# Nanobody design against an iron hydrogenase large subunit C-terminal domain-containing protein

The target, an iron hydrogenase large subunit C-terminal domain-containing protein from Enterocloster: MKYIWINPVAENMYTREALGCFLKKHGLIQVRCNKDWGVVVKEKYKAQVGAGPDTVADMRCPVAGRMAADYLYRQGEHGSGEPIRGKQGPSLVIPDIEPILIHCAREISGRRDLCDGQKLITTPCQALADAGNALKLKDTRFLTWNGLLQELGDTVEGTCAEYSVQAGVKTCLKSSPIPPGFFENLGIDTVSLTGEENIREYFEGKSWKQVRLVEMLCCHMGCHNGDGVTTDEKKV

The starting nanobody, numbered sequentially rather than by an antibody scheme: QVQLVETGGGLVQPGGSLRLSCTASGFFIIYSFMTWYRQAPGKQRELVAVILSDGRTTNYTDSVRGRFTISRDNTKNMVYLQMNSLKPEDTAVYYCNVNYSSSWGQGTQVTVSS

Backbone model:
Amino acid sequence: MKYIWINPVAENMYTREALGCFLKKHGLIQVRCNKDWGVVVKEKYKAQVGAGPDTVADMRCPVAGRMAADYLYRQGEHGSGEPIRGKQGPSLVIPDIEPILIHCAREISGRRDLCDGQKLITTPCQALADAGNALKLKDTRFLTWNGLLQELGDTVEGTCAEYSVQAGVKTCLKSSPIPPGFFENLGIDTVSLTGEENIREYFEGKSWKQVRLVEMLCCHMGCHNGDGVTTDEKKV
Amino acid sequence: QVQLVETGGGLVQPGGSLRLSCTASGFFIIYSFMTWYRQAPGKQRELVAVILSDGRTTNYTDSVRGRFTISRDNTKNMVYLQMNSLKPEDTAVYYCNVNYSSSWGQGTQVTVSS
């Protein structure tokens, strides 16, 4: 048995019929979580913001999260273990909160009704796939959606063009499948950063401002490095 | 949730060596800096060594520099503290930590006496 959990954006690139035919062709049984991990993760961030005055780092992107950890270390007295609050940038806390995708993978890996087969978890980027595979979850493998298509030597016929942009053009998905804005409507004073350079400039103090949460996605305009929904042209 | 388990402590004579291990579990561990702390009875917990996620950038408190070596193996989610030339003053419970977090393991006791 081969079970697959498909990241939502990749799933939404195609009609249900086209995706279903593709999965059947390759002997893949799509599975879903029993628990709404998106709600759980949002509540964890709300609780973290309420637990103290420091700026909470968004840890959903592994690369951005490493940049936050490096900033926290550098603000210490060169390994003294005494972080410097508020001097040349944000006073930062790094919460112990795993991405929604990892919560999903842990459920899928641990489900007794799925113990008879391998589990595939598709990710929006290679950094998430690498981090997930480092967890060594039983009978579970992470790969990007594009990596799956390459491995199978196939494509999905029947792209869903229901993605709407403000200009009303209905085409295949041409923008980031995971745009910033995950924390909108939580009532939290938030800054949203995309792109590694913008994140670096924020931590260097060039664009710093005092907020309660900093949303960070290392890819420009959001998470798109592996879904097959990368922009149809590179932007500078 | 991050879980930290320290092992490798024990009783050793002055001048001896021990190697401490920390097993860390969690998604973000391979992107985190890791630290060793120690706490002697009646004293505050103090920083001993730090290693960044690159596995090469390290720093040490002055009292252990040249005697202790921190290292990590990201494939095993392990952090190590090699302690050489041990002194009675090194007697403490040793703890590992991730990203200066408030989460702590049980620690491992190191006792240096004749």
């Amino acid at each position: 048995m081969k079970y697959i959990w498909i990241n939502p954006v990749a799933e939404n690139m195609y009609t249900r019929e086209a995706l279903g035919c593709f999965l059947k062709k390759h002997g893949l049984i799509q599975v879903r979580c029993n628990k709404d991990w998106g709600v759980v993760v949002k509540e964890k961030y709300k609780a973290q913001v309420g637990a103290g005055p420091d700026t909470v780092a968004d840890m959903r992107c592994p690369v951005a999260g490493r940049m936050a950890a490096d900033y926290l270390y550098r603000q210490g007295e060169h390994g003294s273990g005494e972080p410097i609050r508020g001097k040349q940038g944000p006073s930062l806390v790094i919460p112990d909160i795993e991405p929604i995708l990892i919560h999903c993978a842990r459920e899928i890996s641990g489900r007794r009704d799925l113990c008879d087969g391998q589990k595939l978890i598709t990710t929006p980027c290679q950094a998430l796939a690498d981090a997930g595979n480092a967890l060594k979850l039983k009978d579970t493998r992470f790969l990007t959606w594009n990596g799956l298509l390459q491995e199978l030597g196939d494509t999905v016929e029947g792209t869903c063009a229901e993605y709407s942009v403000q200009a009303g053009v209905k085409t295949c998905l041409k923008s980031s499948p995971i745009p910033p804005g995950f924390f909108e409507n939580l009532g939290i004073d938030t800054v949203s950063l995309t792109g590694e350079e913008n994140i670096r400039e924020y931590f260097e103090g060039k664009s710093w401002k005092q907020v309660r949460l900093v949303e960070m996605l290392c890819c420009h305009m959001g998470c798109h490095n592996g879904d097959g929904v990368t922009t149809d042209e590179k932007k500078v | 949730q991050v879980q930290l388990v320290e092992t490798g402590g024990g009783l050793v004579q002055p001048g001896g060596s021990l190697r401490l291990s920390c097993t860390a579990s969690g998604f973000f561990i391979i992107y985190s800096f890791m630290t060793w702390y120690r706490q002697a009875p009646g004293k505050q917990r103090e920083l001993v060594a730090v290693i960044l996620s690159d596995g090469r950038t390290t720093n040490y408190t002055d009292s252990v520099r040249g005697r202790f070596t921190i290292s990590r193996d990201n494939t095993k989610n392990m952090v190590y503290l090699q302690m050489n030339s041990l002194k009675p003053e090194d007697t403490a419970v040793y703890y590992c930590n991730v990203n200066y977090s408030s989460s702590w393991g049980q620690g491992t006791q190191v006792t240096v006496s004749s």

Every structure and effect described here comes from a computer prediction of the interface, not from measurement.

## Across the three binding loops

What does G26Y do in the binder's CDR1?

Result: The design ranks better. Glycine only grazes target E98 and L135, whereas tyrosine packs against the target's loop residue D96. Binder Q1 also gains a backbone hydrogen bond to D96, while binder F27 loses contact with target L128. The ring probably helps by covering surface that glycine cannot reach. G26Y becomes part of the parent sequence, the best design so far and the basis for further mutations.

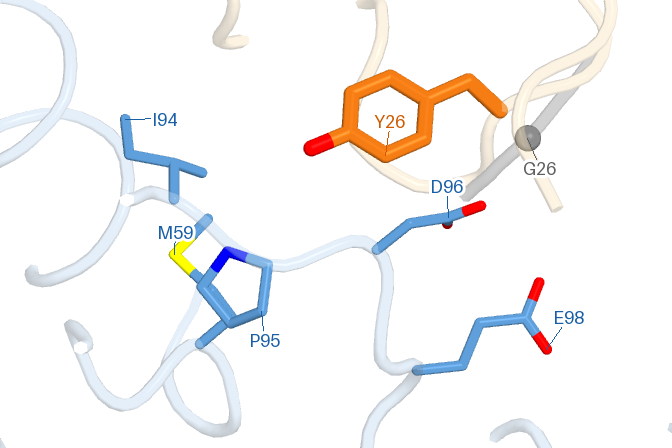
G26Y near target D96 and E98, with the old side chain gray, the new one orange and target residues blue. Here and below, any dashes link polar atoms that lie close in one sampled model; the text goes by what most predictions agree on, which may be fewer bonds.

How does S53G, in CDR2, compare with the parent sequence?

Result: Predicted binding is reduced. Serine lies at the edge of the interface, brushing target R66 and D70, and glycine keeps only the light touch on R66. New contacts from binder I30 to target A131 and binder Y100 to target G76 do not compensate. The contacts explain little here, though glycine may make the loop too flexible. S53 stays.

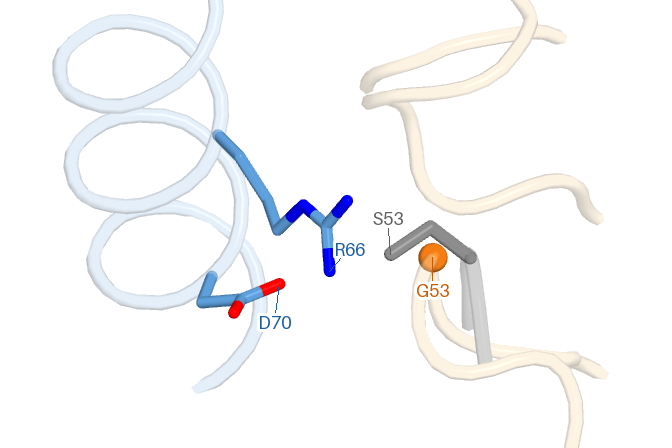
S53G beside target R66 and D70.

What happens with Y26G+Y100L, which changes CDR1 and CDR3 together?

Result: This design ranks far worse. In the parent sequence, binder Y26 rests on target D96 and binder Y100 on target Y73. With both rings removed, the model cannot place the nanobody reliably, so there are no new contacts to compare. The size of the loss cannot be assigned to either mutation alone, and neither is kept.

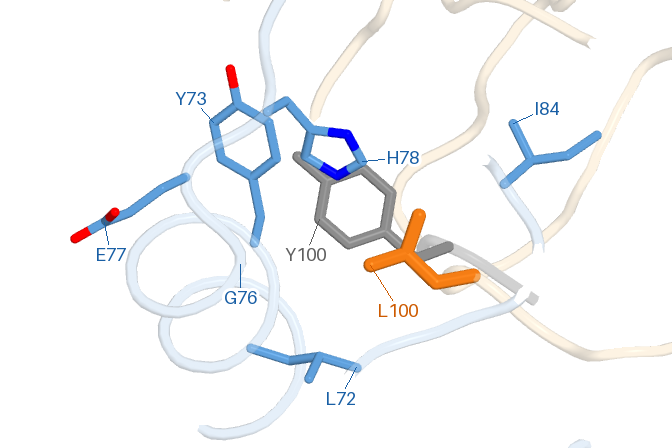
Y100L near target L72, Y73 and G76.

## CDR1 against the target's helices

What is the effect of Y31E in CDR1?

Result: The mutation is expected to hurt greatly. Binder Y31 packs against target P62, R66 and A127 and hydrogen-bonds to the backbone of A127. The glutamate design has no dependable binding pose. Although glutamate could in principle pair with R66, this site seems to need a broad ring more than a complementary charge. Y31 is retained.

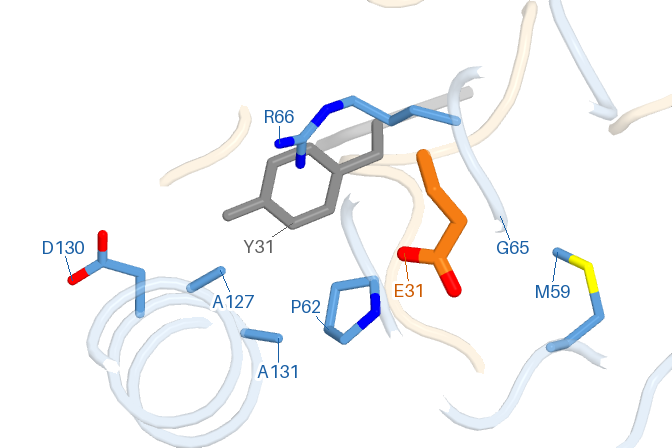
Y31E among target P62, R66 and A127.

How does the design fare with F33R, also in CDR1?

Result: Predicted binding is sharply reduced. Binder F33 lies on a largely hydrophobic helical patch formed by target A69, L72 and Y73. With arginine, the prediction settles on no convincing arrangement. A long, charged side chain is probably a poor match for this surface, and the parent sequence is unchanged.

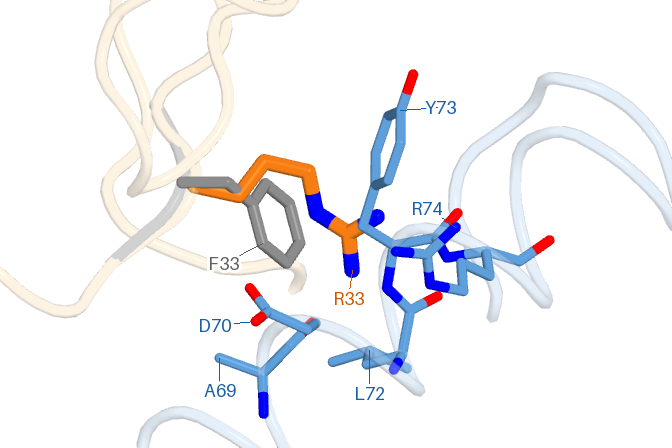
F33R, laid onto the earlier design's pose, near target A69, L72 and Y73.

And with F33V at the same position?

Result: This one ranks better. Valine keeps the contact with target A69 but no longer reaches L72 or Y73. Elsewhere, binder Y31 adds target A131, and the binder's framework residue Y37 packs against and hydrogen-bonds to target E82, while binder Y26 leaves target D96. A compact hydrophobic residue may let its neighbours settle more favorably, even though it touches less of the target itself. F33V joins G26Y in the parent sequence.

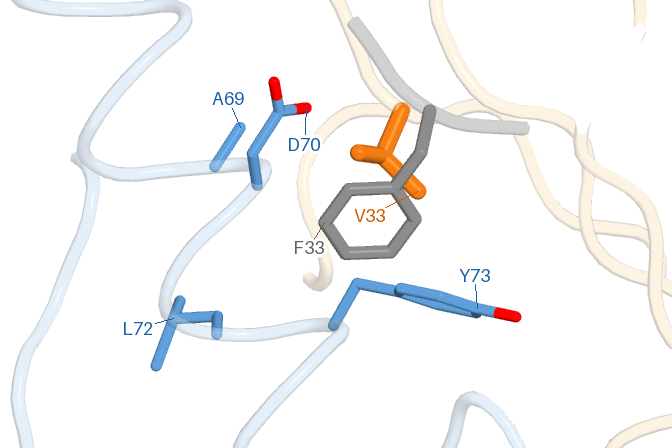
F33V facing target A69, L72 and Y73.

## CDR2 and CDR1 around target R66

What does S53L do in CDR2?

Result: The design ranks far worse. Serine makes only a glancing contact with target R66, yet with leucine the nanobody has no reliable predicted position. So slight a contact does not account for the loss. Since glycine also ranks below serine, a small polar side chain may suit the loop's shape and its charged surroundings best. Serine is kept.

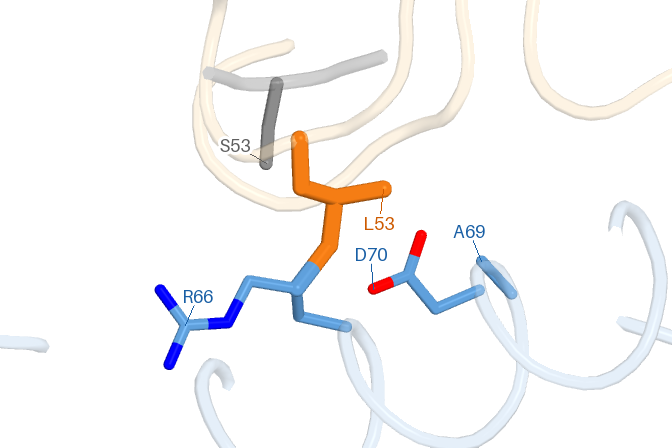
S53L near target R66, A69 and D70.

How does Y31S affect the CDR1 interface?

Result: Predicted binding is greatly reduced. Tyrosine spans target P62, R66, A127 and A131 and hydrogen-bonds to the A127 backbone, while serine touches only R66. The nanobody shifts, separating binder I30 from target D130 and binder Y37 from target E82. Serine has a hydroxyl but lacks the ring that carries it across the site. As with glutamate, the missing ring is the likely problem, and the mutation is dropped.

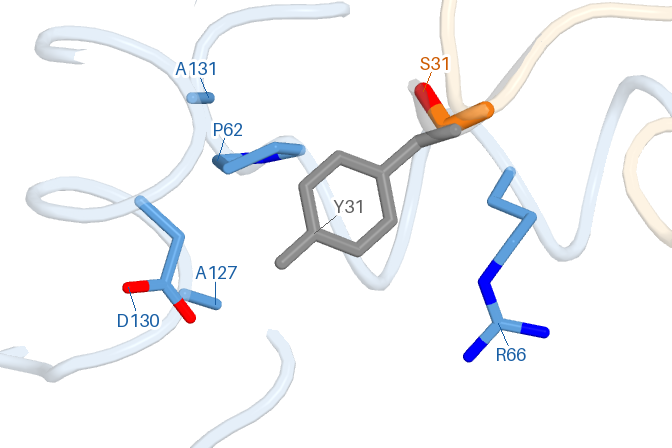
Y31S among target P62, R66, A127 and A131.

What follows from F28I, nearby in CDR1?

Result: The mutation is expected to hurt considerably. Phenylalanine packs on target M59, P62 and P99. In a shifted pose, isoleucine instead meets target I102, A131 and L135, the area binder F27 occupied, and forms a backbone hydrogen bond to target E98. Binder F27 and S103 gain contacts with target D96, but binder Y37 loses target E82 and binder N77 loses its hydrogen bond to the target A134 backbone. The flat ring may hold CDR1 in register in a way that a branched side chain cannot. F28 remains.

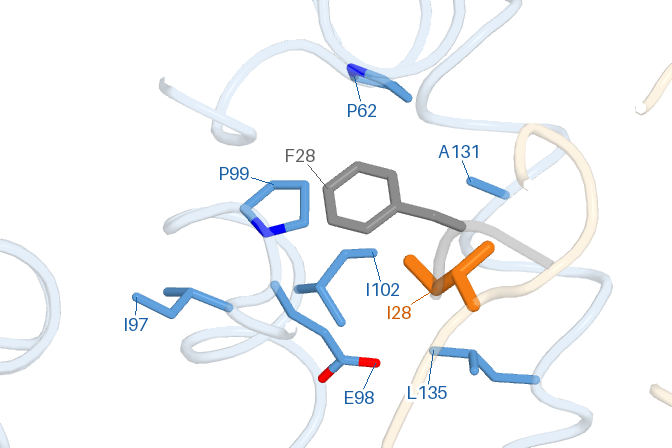
F28I near target E98, I102, A131 and L135.

How does V33W in CDR1 compare with the parent sequence?

Result: It ranks far worse. Tryptophan keeps valine's contact with target A69 and adds Y73, and binder Y26 and Y100 pick up target D96 and E82, respectively. However, binder Y37 loses E82, and binder T57 comes off target Y73. Valine has now outranked phenylalanine, arginine and tryptophan, which suggests that bulk here interferes with the surrounding fit. The parent sequence keeps V33.

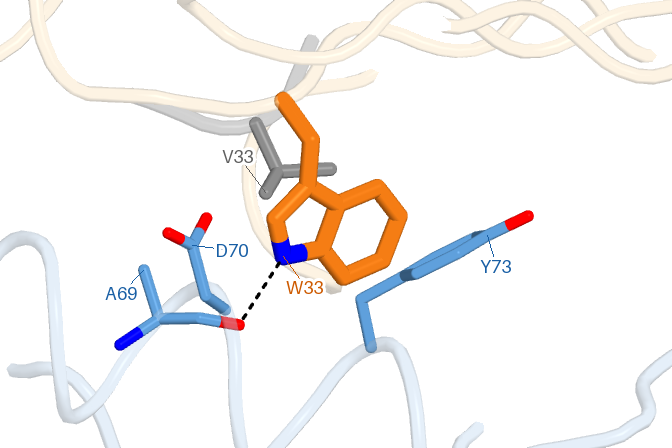
V33W beside target A69, D70 and Y73.

## CDR3 and its partners in CDR1

What is the effect of Y31W+Y100N, in CDR1 and CDR3?

Result: Predicted binding is reduced. Binder W31 covers the same target residues as tyrosine but lacks the hydrogen bond to A127. Binder Y100 packs on target L72, Y73, G81 and P83 and hydrogen-bonds to the G81 backbone, whereas asparagine keeps only Y73, with a backbone hydrogen bond to it. The pose moves: binder Y26 and F28 gain contacts along the target's D96–E98 loop, while binder I30 and Y37 lose target D130 and E82. Either mutation could be responsible, and neither is carried forward.

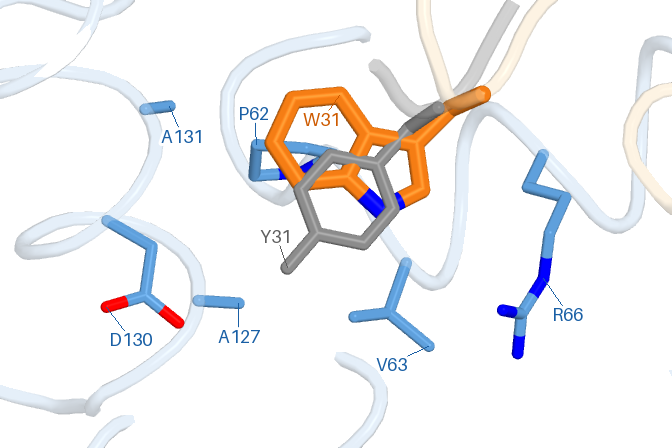
Y31W among target P62, R66, A127 and A131.

What does Y100G do on its own?

Result: The design ranks far worse. Glycine gives up all of tyrosine's packing and makes only a backbone hydrogen bond to target Y73. Binder V33 and Y26 gain target Y73 and D96, respectively, but binder T57 loses Y73 and binder Y37 loses its hydrogen bond to target E82. The patch around L72 and Y73 appears to need a side chain to cover it, so Y100 stays.

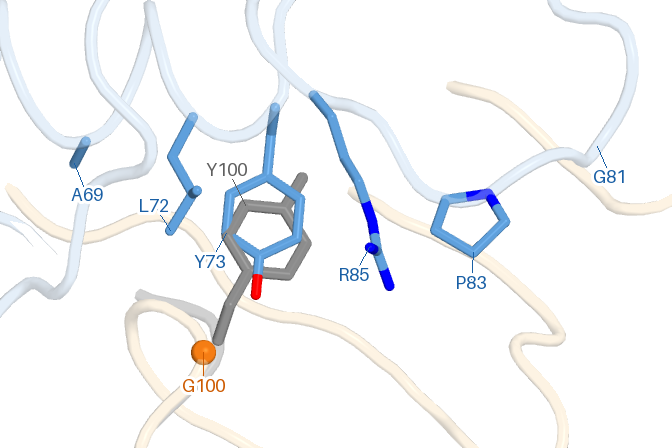
Y100G near target L72, Y73, G81 and P83.

How does Y100L fare as a single mutation?

Result: It is expected to hurt badly. Leucine reaches target L72 and G81 but misses Y73 and P83, and the hydrogen bond to G81 disappears. Binder Y37 and T57 also lose target E82 and Y73, respectively. Hydrophobicity alone seems insufficient, perhaps because a flat ring spans L72 and Y73 more effectively. The parent sequence is unchanged.

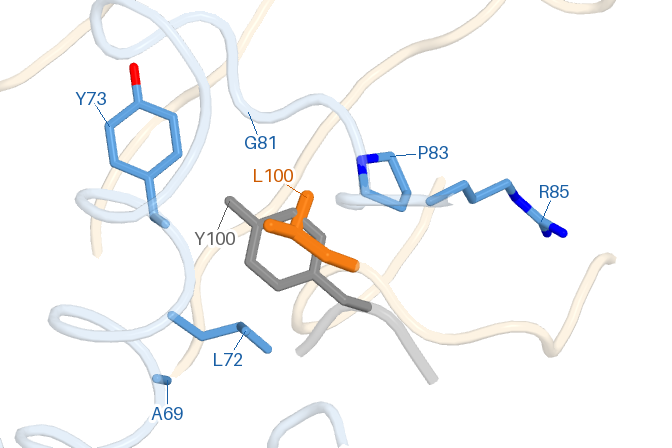
Y100L near target L72, Y73, G81 and P83.

What happens with F27W+Y100F, in CDR1 and CDR3?

Result: Predicted binding is improved. Binder W27 keeps phenylalanine's contacts with target E98, P99, I102 and A131 and adds M59, while giving up P62, L128 and L135. Binder F100 holds target L72 and Y73 but loses P83 and G81, including the hydrogen bond. Binder Y26 returns to target D96, while binder Y37 and T57 lose target E82 and Y73, so those two contacts appear dispensable. Keeping rings at both positions plausibly preserves the main packing, but the gain cannot be credited to either mutation alone. Both are kept.

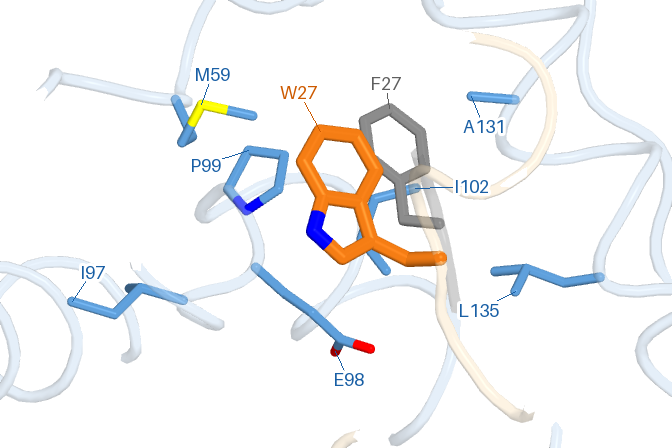
F27W among target M59, E98, P99, I102 and A131.

## The interface as a whole

The best design carries G26Y+F27W+F33V+Y100F. It ranks far better than the starting nanobody, and its interface is predicted with confidence.

Its sequence: QVQLVETGGGLVQPGGSLRLSCTASYWFIIYSVMTWYRQAPGKQRELVAVILSDGRTTNYTDSVRGRFTISRDNTKNMVYLQMNSLKPEDTAVYYCNVNFSSSWGQGTQVTVSS

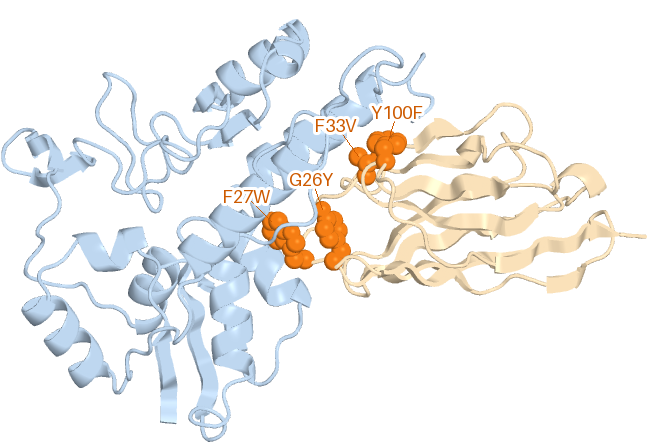
The final complex, with the target pale blue, the binder pale orange and side chains that differ from the start as orange spheres.

The predictions favor an interface carried mainly by aromatic residues in CDR1. Binder Y26 lies on target D96, W27 on the patch around target P99 and I102, and F28 against target M59, P62, G65 and R66. Position 31 prefers tyrosine, which bridges target P62, R66, A127 and A131 and hydrogen-bonds to the A127 backbone.

On the target's A69–Y73 helix, the predictions favor a small hydrophobic residue at binder position 33 and an aromatic ring at position 100, whose hydroxyl appears optional. Binder V50 and L52 add packing on target Y73, and position 53 does best as serine.

The modelled results argue against replacing the rings at binder positions 28, 31 and 100 with non-aromatic residues, placing a bulky or charged side chain at 33, or putting glycine or leucine at 53.